The target is a helix-turn-helix domain-containing protein from Cellulomonas.

Target sequence: MNHYASPAGGDKSPQPLISGLEPLLSIETLAEYVGVPVVTIYRWRTEGKGPCATRIGRHLKFALSDVQAWLGTVREAAPGVERAGE

Starting antibody Fv, with heavy chain (HC) and light chain (LC) each numbered sequentially: VH: EVQLVESGPALVKPTQTLTLTCSFSGFSLSNSYVILSWIRQPPGKALEWLALISSRGSFEYITYSSSLKTRLTISKDTSKSQVVLTMTNMDPVDTATYYCAREVVIPDTESSYFDLWGRGTLVTVSS VL: QPVLTQPPSASGTPGQRVTISCSGSSSNIGRYLVSWYQQVPGTAPKLLIYGNDERHSGVPDRFSGSKSATSASLAISGLQSEDEADYYCAAGDGSSDDDEVFGGGTKLTVL

The two are predicted to dock like this:
């Protein structure tokens, strides 16, 4: 496999999907995906918010399923559709 | 009593491999917020972080200083409360006091600090 | 050359307030919390401050820490003769992924 896109120094390389395991996102990757600074994610955690994480050494890693579950909690219904019975 | 004690040779010849042992007591590495690190200090110079090991259940996480990683290996003796550091191809510039230290991760962050240090062991690299 | 820059020396007289700076970048102090260590010559370092401004157990309240942007500062008020030591700042370094980096150290002399 040829990795043309591997960034140098200070980066967070994409992790390939391991059979039977979901990818773990770095806090940098999560921040980029959601569109907020890394420090905002730390603030969420001190406020008891944001996706659950797994601690590996000093690092916080985020399972894709935990990110998706969290996104579900902040999702708004489709535009122009009134929600019934919530 | 919480303690860390470094042991190893006081003198190593250039090109030899250094092996250092950190014996710890009074705490466990099975705590997800506790890490054991090696740090060195050449005489009259600043502190330099070398390597860490942490474990949680059967999961073990190890990393090395980016500048020295090709020369370092860290491991835990699962039957003992000991961590072992090896450093290959020793050179006189590696003369330093070597410390093991307990590193604590601050919850909810990716930051840490070294709250307990061993006395250190001086390793001189000379012919 | 250390990643974090500290003045090589500082001095004061008993009772004075002294500050020791630690200058870094967005990849270290700008992202990670700072800790400070005291090292009396011939001994191992001892933790003073963690989390930018939290005193470790047993550390007198005349020691305090602060951080602004990419710089940190250790302040010692009511300077005492036993405060004569080397002082080091430390932080994580995102440019190296897992490195902890130390300042070059500041030798504090009490006159």
């Amino acid at each position: 496999m040829n990795h043309y896109a591997s960034p140098a120094g200070g980066d967070k390389s994409p992790q390939p999907l391991i059979s039977g395991l979901e990818p773990l996102l770095s806090i940098e990757t999560l921040a980029e995906y959601v569109g907020v600074p890394v420090v905002t994610i730390y603030r969420w955690r001190t406020e008891g918010k944001g996706p659950c994480a797994t601690r590996i050494g000093r690092h916080l890693k985020f399972a894709l399923s935990d990110v998706q579950a969290w996104l579900g909690t902040v999702r708004e219904a489709a535009p122009g559709v009134e929600r019934a019975g919530e | 009593e919480v303690q860390l004690v470094e042991s190893g040779p006081a003198l190593v010849k250039p090109t030899q491999t250094l092996t250092l042992t950190c014996s710890f007591s009074g705490f466990s590495l099975s705590n997800s917020y506790v890490i054991l690190s090696w740090i060195r200090q050449p005489p009259g110079k600043a502190l330099e972080w070398l390597a860490l090991i942490s474990s949680r259940g059967s999961f073990e996480y190890i990393t090395y200083s980016s500048s020295l990683k090709t020369r370092l290996t860290i491991s835990k003796d699962t039957s003992k409360s000991q961590v072992v550091l090896t450093m290959t191809n020793m050179d006189p510039v590696d003369t330093a006091t070597y410390y093991c230290a307990r590193e604590v991760v601050i919850p909810d962050t990716e930051s840490s600090y070294f709250d307990l240090w061993g006395r250190g062991t001086l390793v001189t690299v000379s012919s | 050359q250390p990643v974090l820059t500290q003045p090589p020396s500082a001095s004061g007289t008993p009772g004075q307030r002294v500050t020791i700076s630690c200058s870094g970048s967005s990849s270290n102090i700008g992202r990670y919390l700072v800790s400070w260590y005291q090292q009396v010559p011939g001994t191992a370092p001892k933790l003073l401050i963690y989390g930018n401004d939290e005193r470790h157990s047993g550390v007198p309240d005349r020691f305090s820490g602060s951080k602004s942007a990419t710089s940190a500062s250790l302040a010692i008020s009511g300077l005492q003769s036993e405060d004569e030591a080397d002082y080091y700042c430390a932080a994580g370094d995102g440019s190296s992924d897992d490195d902890e980096v130390f300042g070059g150290g500041t030798k504090l002399t009490v006159l």

All structures and binding changes described here are computed predictions rather than measurements.

## Step 1: LC E100->Q

LC E100, in CDR-L3, forms a salt bridge with target R58. Is the LC E100->Q variant predicted to be a better binder than the starting design?

No, it is predicted to be comparable, so the starting design remains the current lead. The neutral glutamine only grazes target R58. This salt bridge seems dispensable, perhaps because HC E103 also pairs with that arginine.

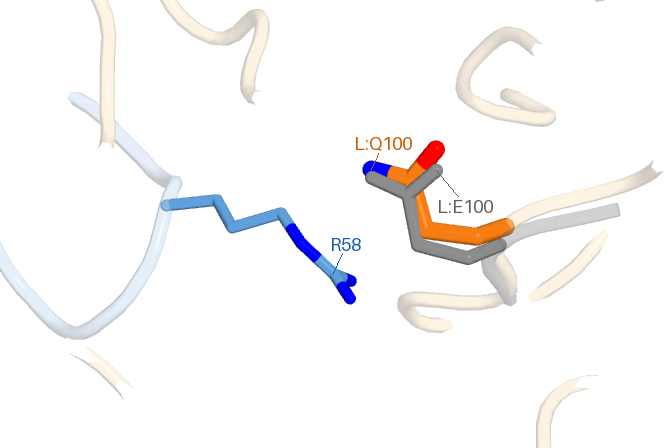
LC E100->Q beside target R58, with the old side chain gray, the new one orange and the target blue. These views use one predicted model apiece and draw its polar contacts as dashes; the text follows the consensus of the predictions, so the two can differ.

## Step 2: HC S54->R

HC S54, in CDR-H2, makes glancing contact with target G57. Which direction does predicted binding move with HC S54->R?

Sharply downward, and the mutation is dropped. The complex cannot be modelled with confidence, so there are no new contacts to interpret. Plausibly, a long, positive side chain fits poorly so close to the target backbone and its arginines.

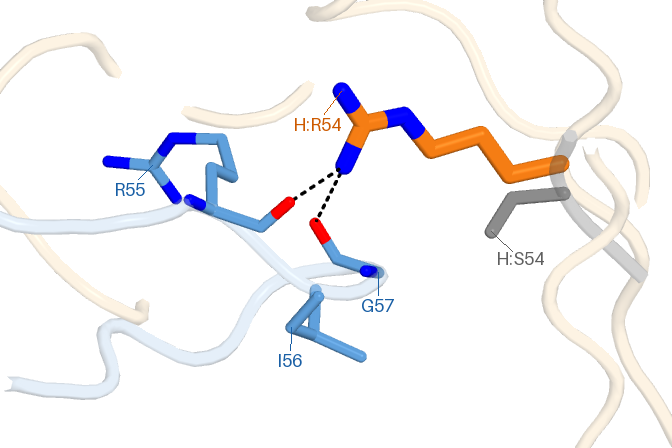
HC S54->R with target R55, I56 and G57.

## Step 3: HC S54->A and HC V105->P

HC S54 brushes target G57, while HC V105, in CDR-H3, rests against target R55. With HC S54->A and HC V105->P together, is predicted binding tighter, looser or the same?

About the same, and neither is kept. Both new residues preserve the old contacts. Hydrogen bonds appear from HC Y33 to the target G57 backbone, from the HC I106 backbone to target R55, and from HC E110 to target H59, without a net benefit. A small side chain seems acceptable at HC 54.

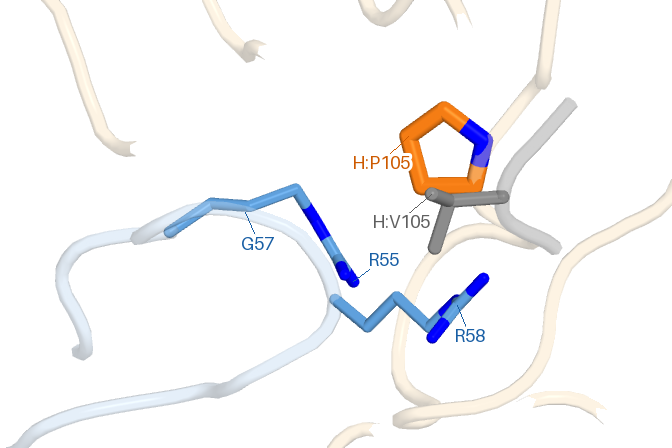
HC V105->P with target R55, G57 and R58.

## Step 4: LC R31->W

LC R31, in CDR-L1, lies against E28 on a target helix and forms a salt bridge with it. Is the LC R31->W variant predicted to be the better binder here?

No, it is predicted to be worse, and the current lead stands. Tryptophan contacts target E28 and V38 but cannot form the salt bridge. The added nonpolar contact apparently does not repay the lost charge pairing.

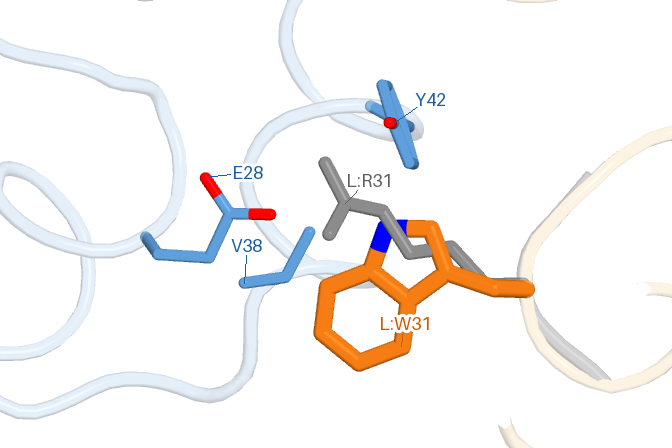
LC R31->W with target E28, V38 and Y42, the old binder overlaid on the new pose.

## Step 5: LC N52->D and LC G94->S

Neither LC N52 in CDR-L2 nor LC G94 in CDR-L3 touches the target consistently. Which way does predicted binding move with LC N52->D and LC G94->S?

It stays essentially flat, and neither is carried forward. The new residues also lack stable contacts, which probably explains the indifference. Elsewhere, LC R31 trades its packing against target E28 for a hydrogen bond to target Y42.

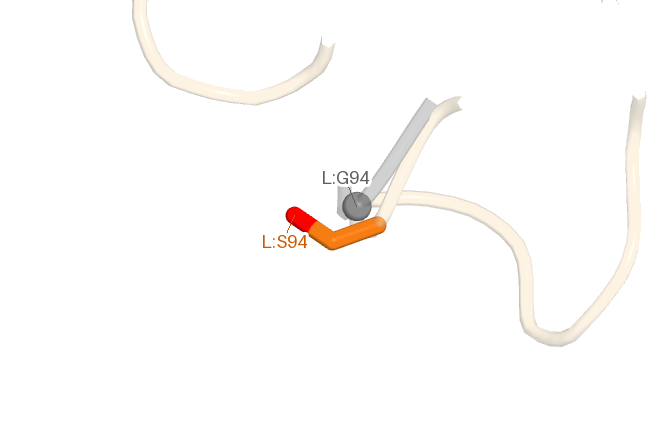
LC G94->S, with no target residue near enough to draw.

## Step 6: HC E110->D

HC E110, in CDR-H3, nestles among target Y42, R58, H59 and L60, hydrogen bonding to Y42 and the L60 backbone. What is the predicted verdict on HC E110->D: tighter, looser or the same binding?

Looser, so glutamate stays. Aspartate retains the bond to target Y42 and packing with Y42 and L60, but loses the rest. The HC D108 salt bridge to target R45 and packing by HC I35 and HC V105 also go, although HC T109 and LC R31 gain contacts with target Y42. Since the charge is unchanged, glutamate's extra reach probably matters.

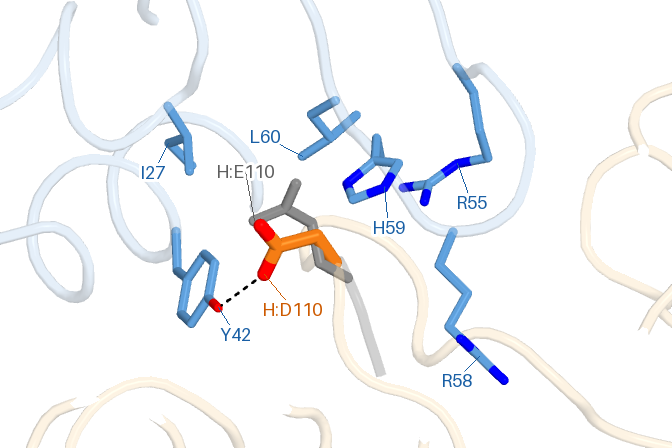
HC E110->D with target I27, Y42, R55, R58, H59 and L60.

## Step 7: LC S95->A

LC S95, in CDR-L3, has no lasting contact with the target. Is the LC S95->A variant predicted to bind better than the current lead?

No, it is predicted to be comparable and is set aside. Alanine does not engage the target either, suggesting that the serine hydroxyl contributes little.

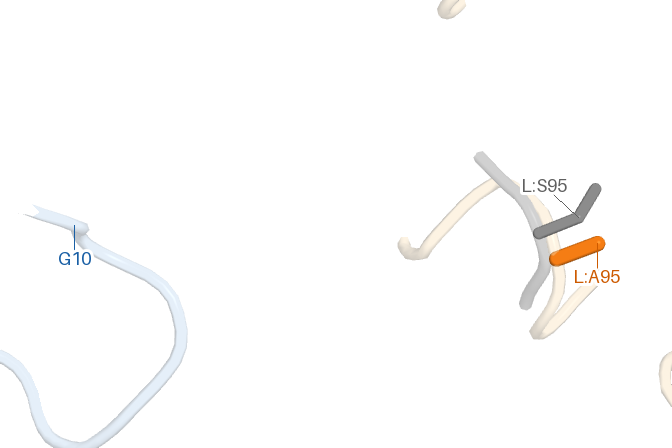
LC S95->A with target G10.

## Step 8: HC Y33->N

HC Y33, in CDR-H1, leans against R55 on a target strand. Which direction does predicted binding move with HC Y33->N?

Upward, and this variant becomes the current lead. Asparagine replaces the packing with a hydrogen bond to target R55, while LC R31 again swaps packing on target E28 for a bond to target Y42. A compact amide may suit the arginine's polar tip better than a bulky ring does.

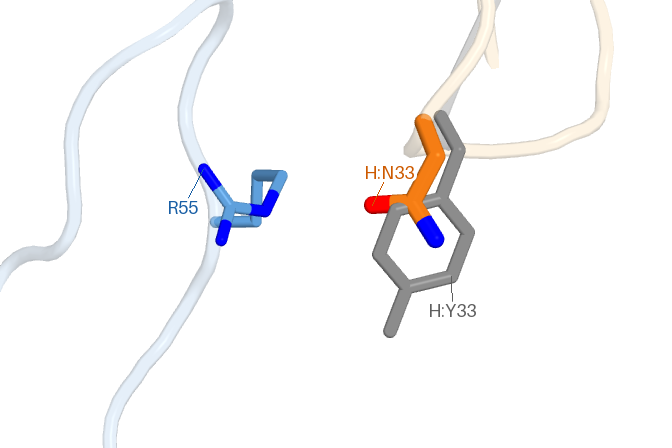
HC Y33->N with target R55.

## Step 9: HC D108->N and LC G92->E

HC D108, in CDR-H3, packs against target R45 and forms a salt bridge with it, while LC G92, in CDR-L3, has no stable contact. Do HC D108->N and LC G92->E make predicted binding tighter, looser or the same?

Tighter, and both join the current lead. HC N108 gives up the salt bridge but lies against target R45 and T46. LC E92 forms a salt bridge with target R58 and both packs against and hydrogen bonds to target H59, which loses its packing with LC D98. The new acid beside a basic patch is an appealing explanation, but neither mutation is tested alone.

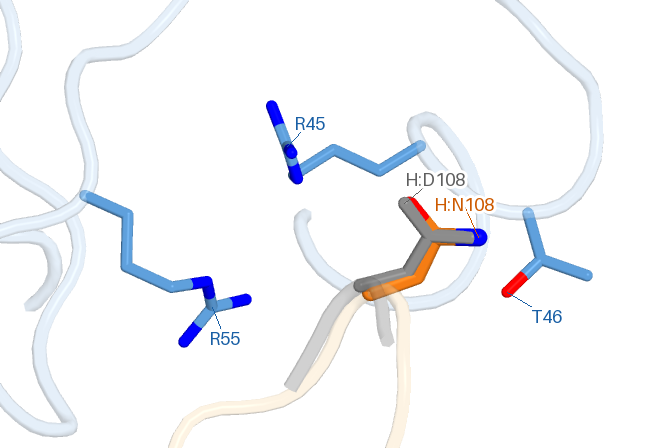
HC D108->N with target R45, T46 and R55.

## Step 10: HC E103->L

HC E103, in CDR-H3, is another salt-bridge partner of target R58. Is the HC E103->L variant predicted to be the better binder here?

No, it is predicted to be comparable, and glutamate is retained. The new leucine and HC L52 both pack against target R58, LC D98 regains its packing with target H59, and HC S112 loses its hydrogen bond to target R58. Nonpolar contact along the arginine may offset the lost polar bonds.

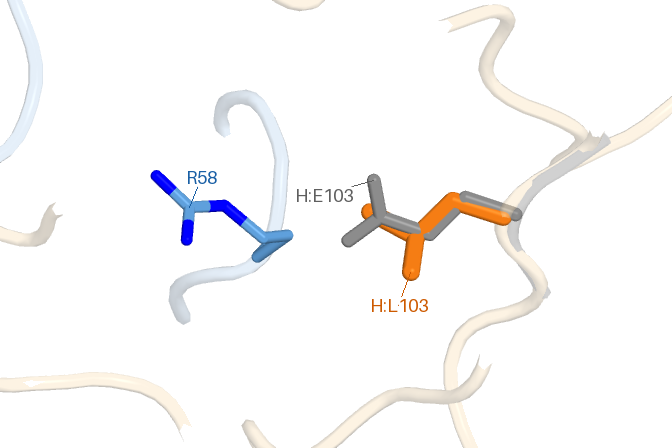
HC E103->L with target R58, the old binder overlaid on the new pose.

## Step 11: HC S112->R

HC S112, in CDR-H3, hydrogen bonds to target R58. Which way does predicted binding move with HC S112->R?

Steeply downward, so serine stays. The new arginine presses against target R58, bringing two positive charges together. HC E103 loses its salt bridge and LC E92 loses its hold on target H59, although HC E110, LC E92 and LC D98 gain contacts with target R58. Repulsion and crowding are the likely causes.

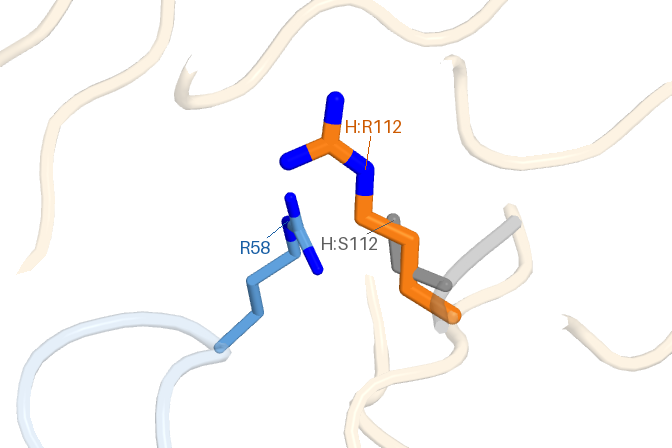
HC S112->R with target R58.

## Step 12: LC D99->Y

LC D99, in CDR-L3, only skims target R58. What is the predicted verdict on LC D99->Y: tighter, looser or the same binding?

Looser, and the mutation is discarded. Tyrosine settles against target R58 and H59, but neighboring LC D98 loses its backbone hydrogen bond to target R58. The ring may disturb the loop, and removing a negative charge near this basic patch may add to the cost.

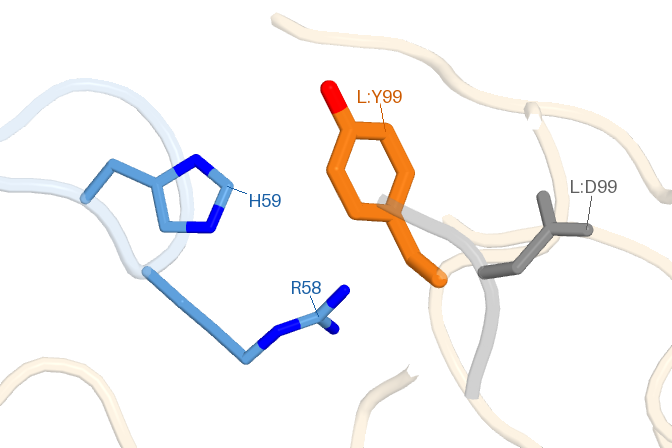
LC D99->Y with target R58 and H59.

## Step 13: HC T109->F

HC T109, in CDR-H3, hydrogen bonds to target R55 through its backbone. Is the HC T109->F variant predicted to be the better binder here?

Yes, it is predicted to be better and becomes the current lead. Phenylalanine keeps that bond and adds packing against target Y42 and T46, while HC N108 gains a backbone hydrogen bond to target R45. The ring probably covers helix surface that threonine leaves exposed.

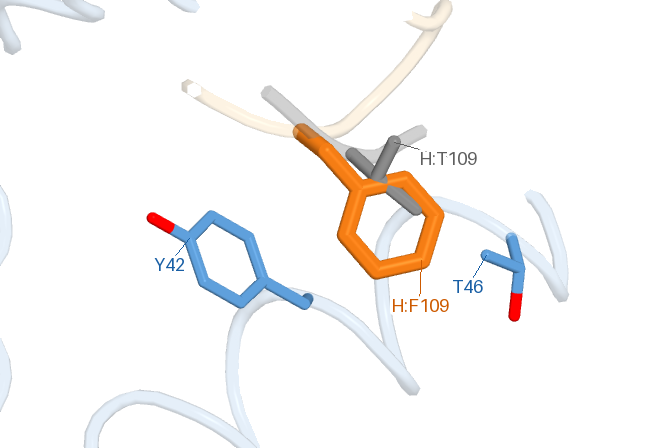
HC T109->F with target Y42 and T46.

## Step 14: HC E110->K

In the current lead, HC E110 sits among target I27, Y42, H59 and L60, still bonded to Y42 and the L60 backbone. Which direction does predicted binding move with HC E110->K?

Far downward, leaving the current lead in place. No reliable structure emerges, so any explanation rests on chemistry. Lysine reverses the charge and cannot accept glutamate's hydrogen bonds. Together with the aspartate result, this suggests that the site needs both an acidic group and enough length to place it.

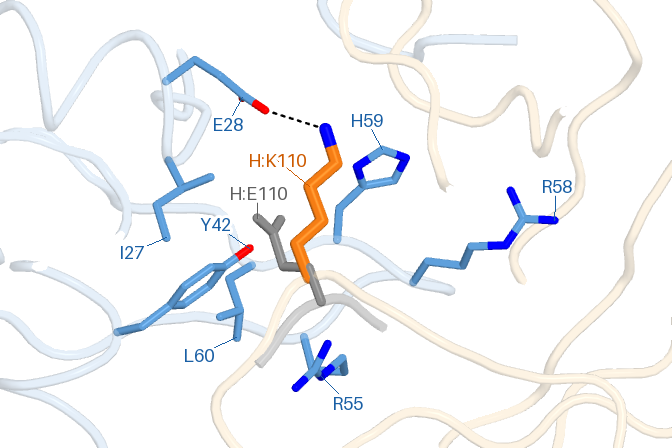
HC E110->K with target residues including I27, Y42, H59 and L60.

## Step 15: HC F109->Y

HC F109 covers target Y42 and T46, and its backbone bonds to target R55. Does HC F109->Y make predicted binding tighter, looser or the same?

About the same, so phenylalanine stays. Tyrosine reproduces these contacts, suggesting that the shared aromatic ring is what counts and the hydroxyl adds little.

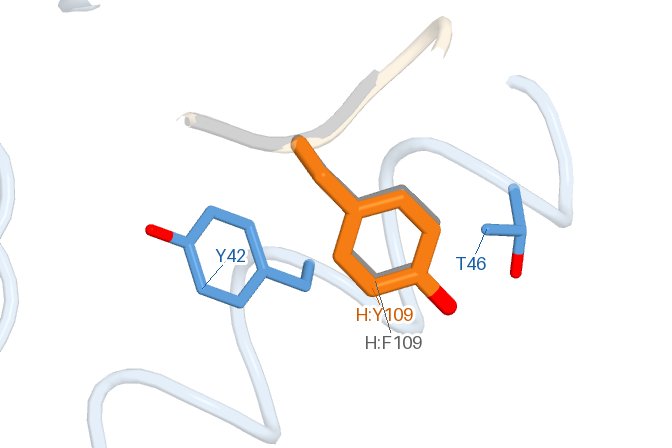
HC F109->Y with target Y42 and T46.

## Step 16: HC N108->D and LC R31->G

HC N108 rests on target R45 and T46, with its backbone bonded to R45. LC R31 makes a salt bridge with target E28 and a hydrogen bond with target Y42. Is the variant with HC N108->D and LC R31->G predicted to bind better?

No, it is predicted to be worse, and neither is kept. Aspartate preserves the contacts and restores the salt bridge to target R45, but glycine merely grazes target Y42. HC E110 now lies near the like-charged target E28, and LC E92 loses its packing with target H59. Losing the arginine is a plausible cause, consistent with step 4, though the two effects are not separated.

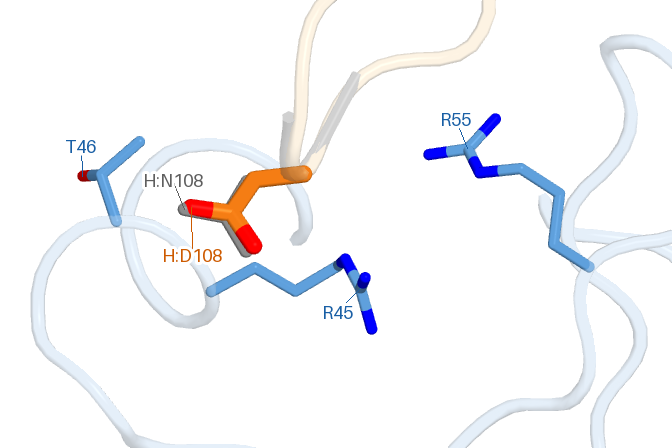
HC N108->D with target R45, T46 and R55.

## Step 17: HC F59->S and LC E100->I

HC F59, in CDR-H2, lies against target I56, and LC E100 forms a salt bridge with target R58. What is the predicted verdict on HC F59->S with LC E100->I: tighter, looser or the same binding?

About the same, and neither is adopted. Serine makes no consistent contact, isoleucine packs along target R58, and HC N33 regains a hydrogen bond to target R55 that the current lead lacks. Both lost interactions may be minor, or the gains may balance them.

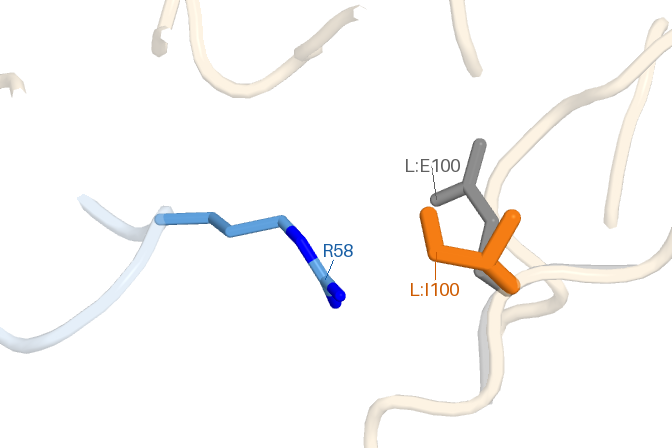
LC E100->I with target R58.

## The overall best design

The best design carries HC Y33->N, HC D108->N, HC T109->F and LC G92->E. Its interface is modelled with confidence, and it is predicted to bind far better than the starting antibody.

Final sequence: VH: EVQLVESGPALVKPTQTLTLTCSFSGFSLSNSNVILSWIRQPPGKALEWLALISSRGSFEYITYSSSLKTRLTISKDTSKSQVVLTMTNMDPVDTATYYCAREVVIPNFESSYFDLWGRGTLVTVSS VL: QPVLTQPPSASGTPGQRVTISCSGSSSNIGRYLVSWYQQVPGTAPKLLIYGNDERHSGVPDRFSGSKSATSASLAISGLQSEDEADYYCAAEDGSSDDDEVFGGGTKLTVL

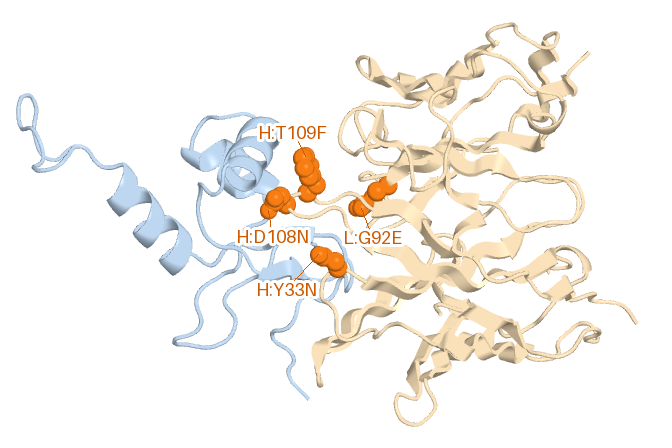
The final complex, with the target pale blue, the binder pale orange and the mutated side chains as orange spheres.

## What the target wants from a binder

The predictions favor an interface built around CDR-H3, with glutamate at HC 110 reaching target Y42 and the L60 backbone, and phenylalanine or tyrosine at HC 109 covering target Y42 and T46. They also favor arginine at LC 31, opposite target E28, and asparagine over tyrosine at HC 33, although its bond to target R55 comes and goes.

Around target R58 and H59, the preferred surroundings are acidic and polar, including serine at HC 112 and aspartate at LC 99. Glutamate at LC 92 is favored in combination with asparagine at HC 108. Not every salt bridge appears necessary, since HC 103 and LC 100 each tolerate a neutral replacement.

The predictions argue against long, positive side chains at HC 54, HC 110 and HC 112 above all. They also discourage shortening HC E110, giving up LC R31, or placing a bulky tyrosine at LC 99.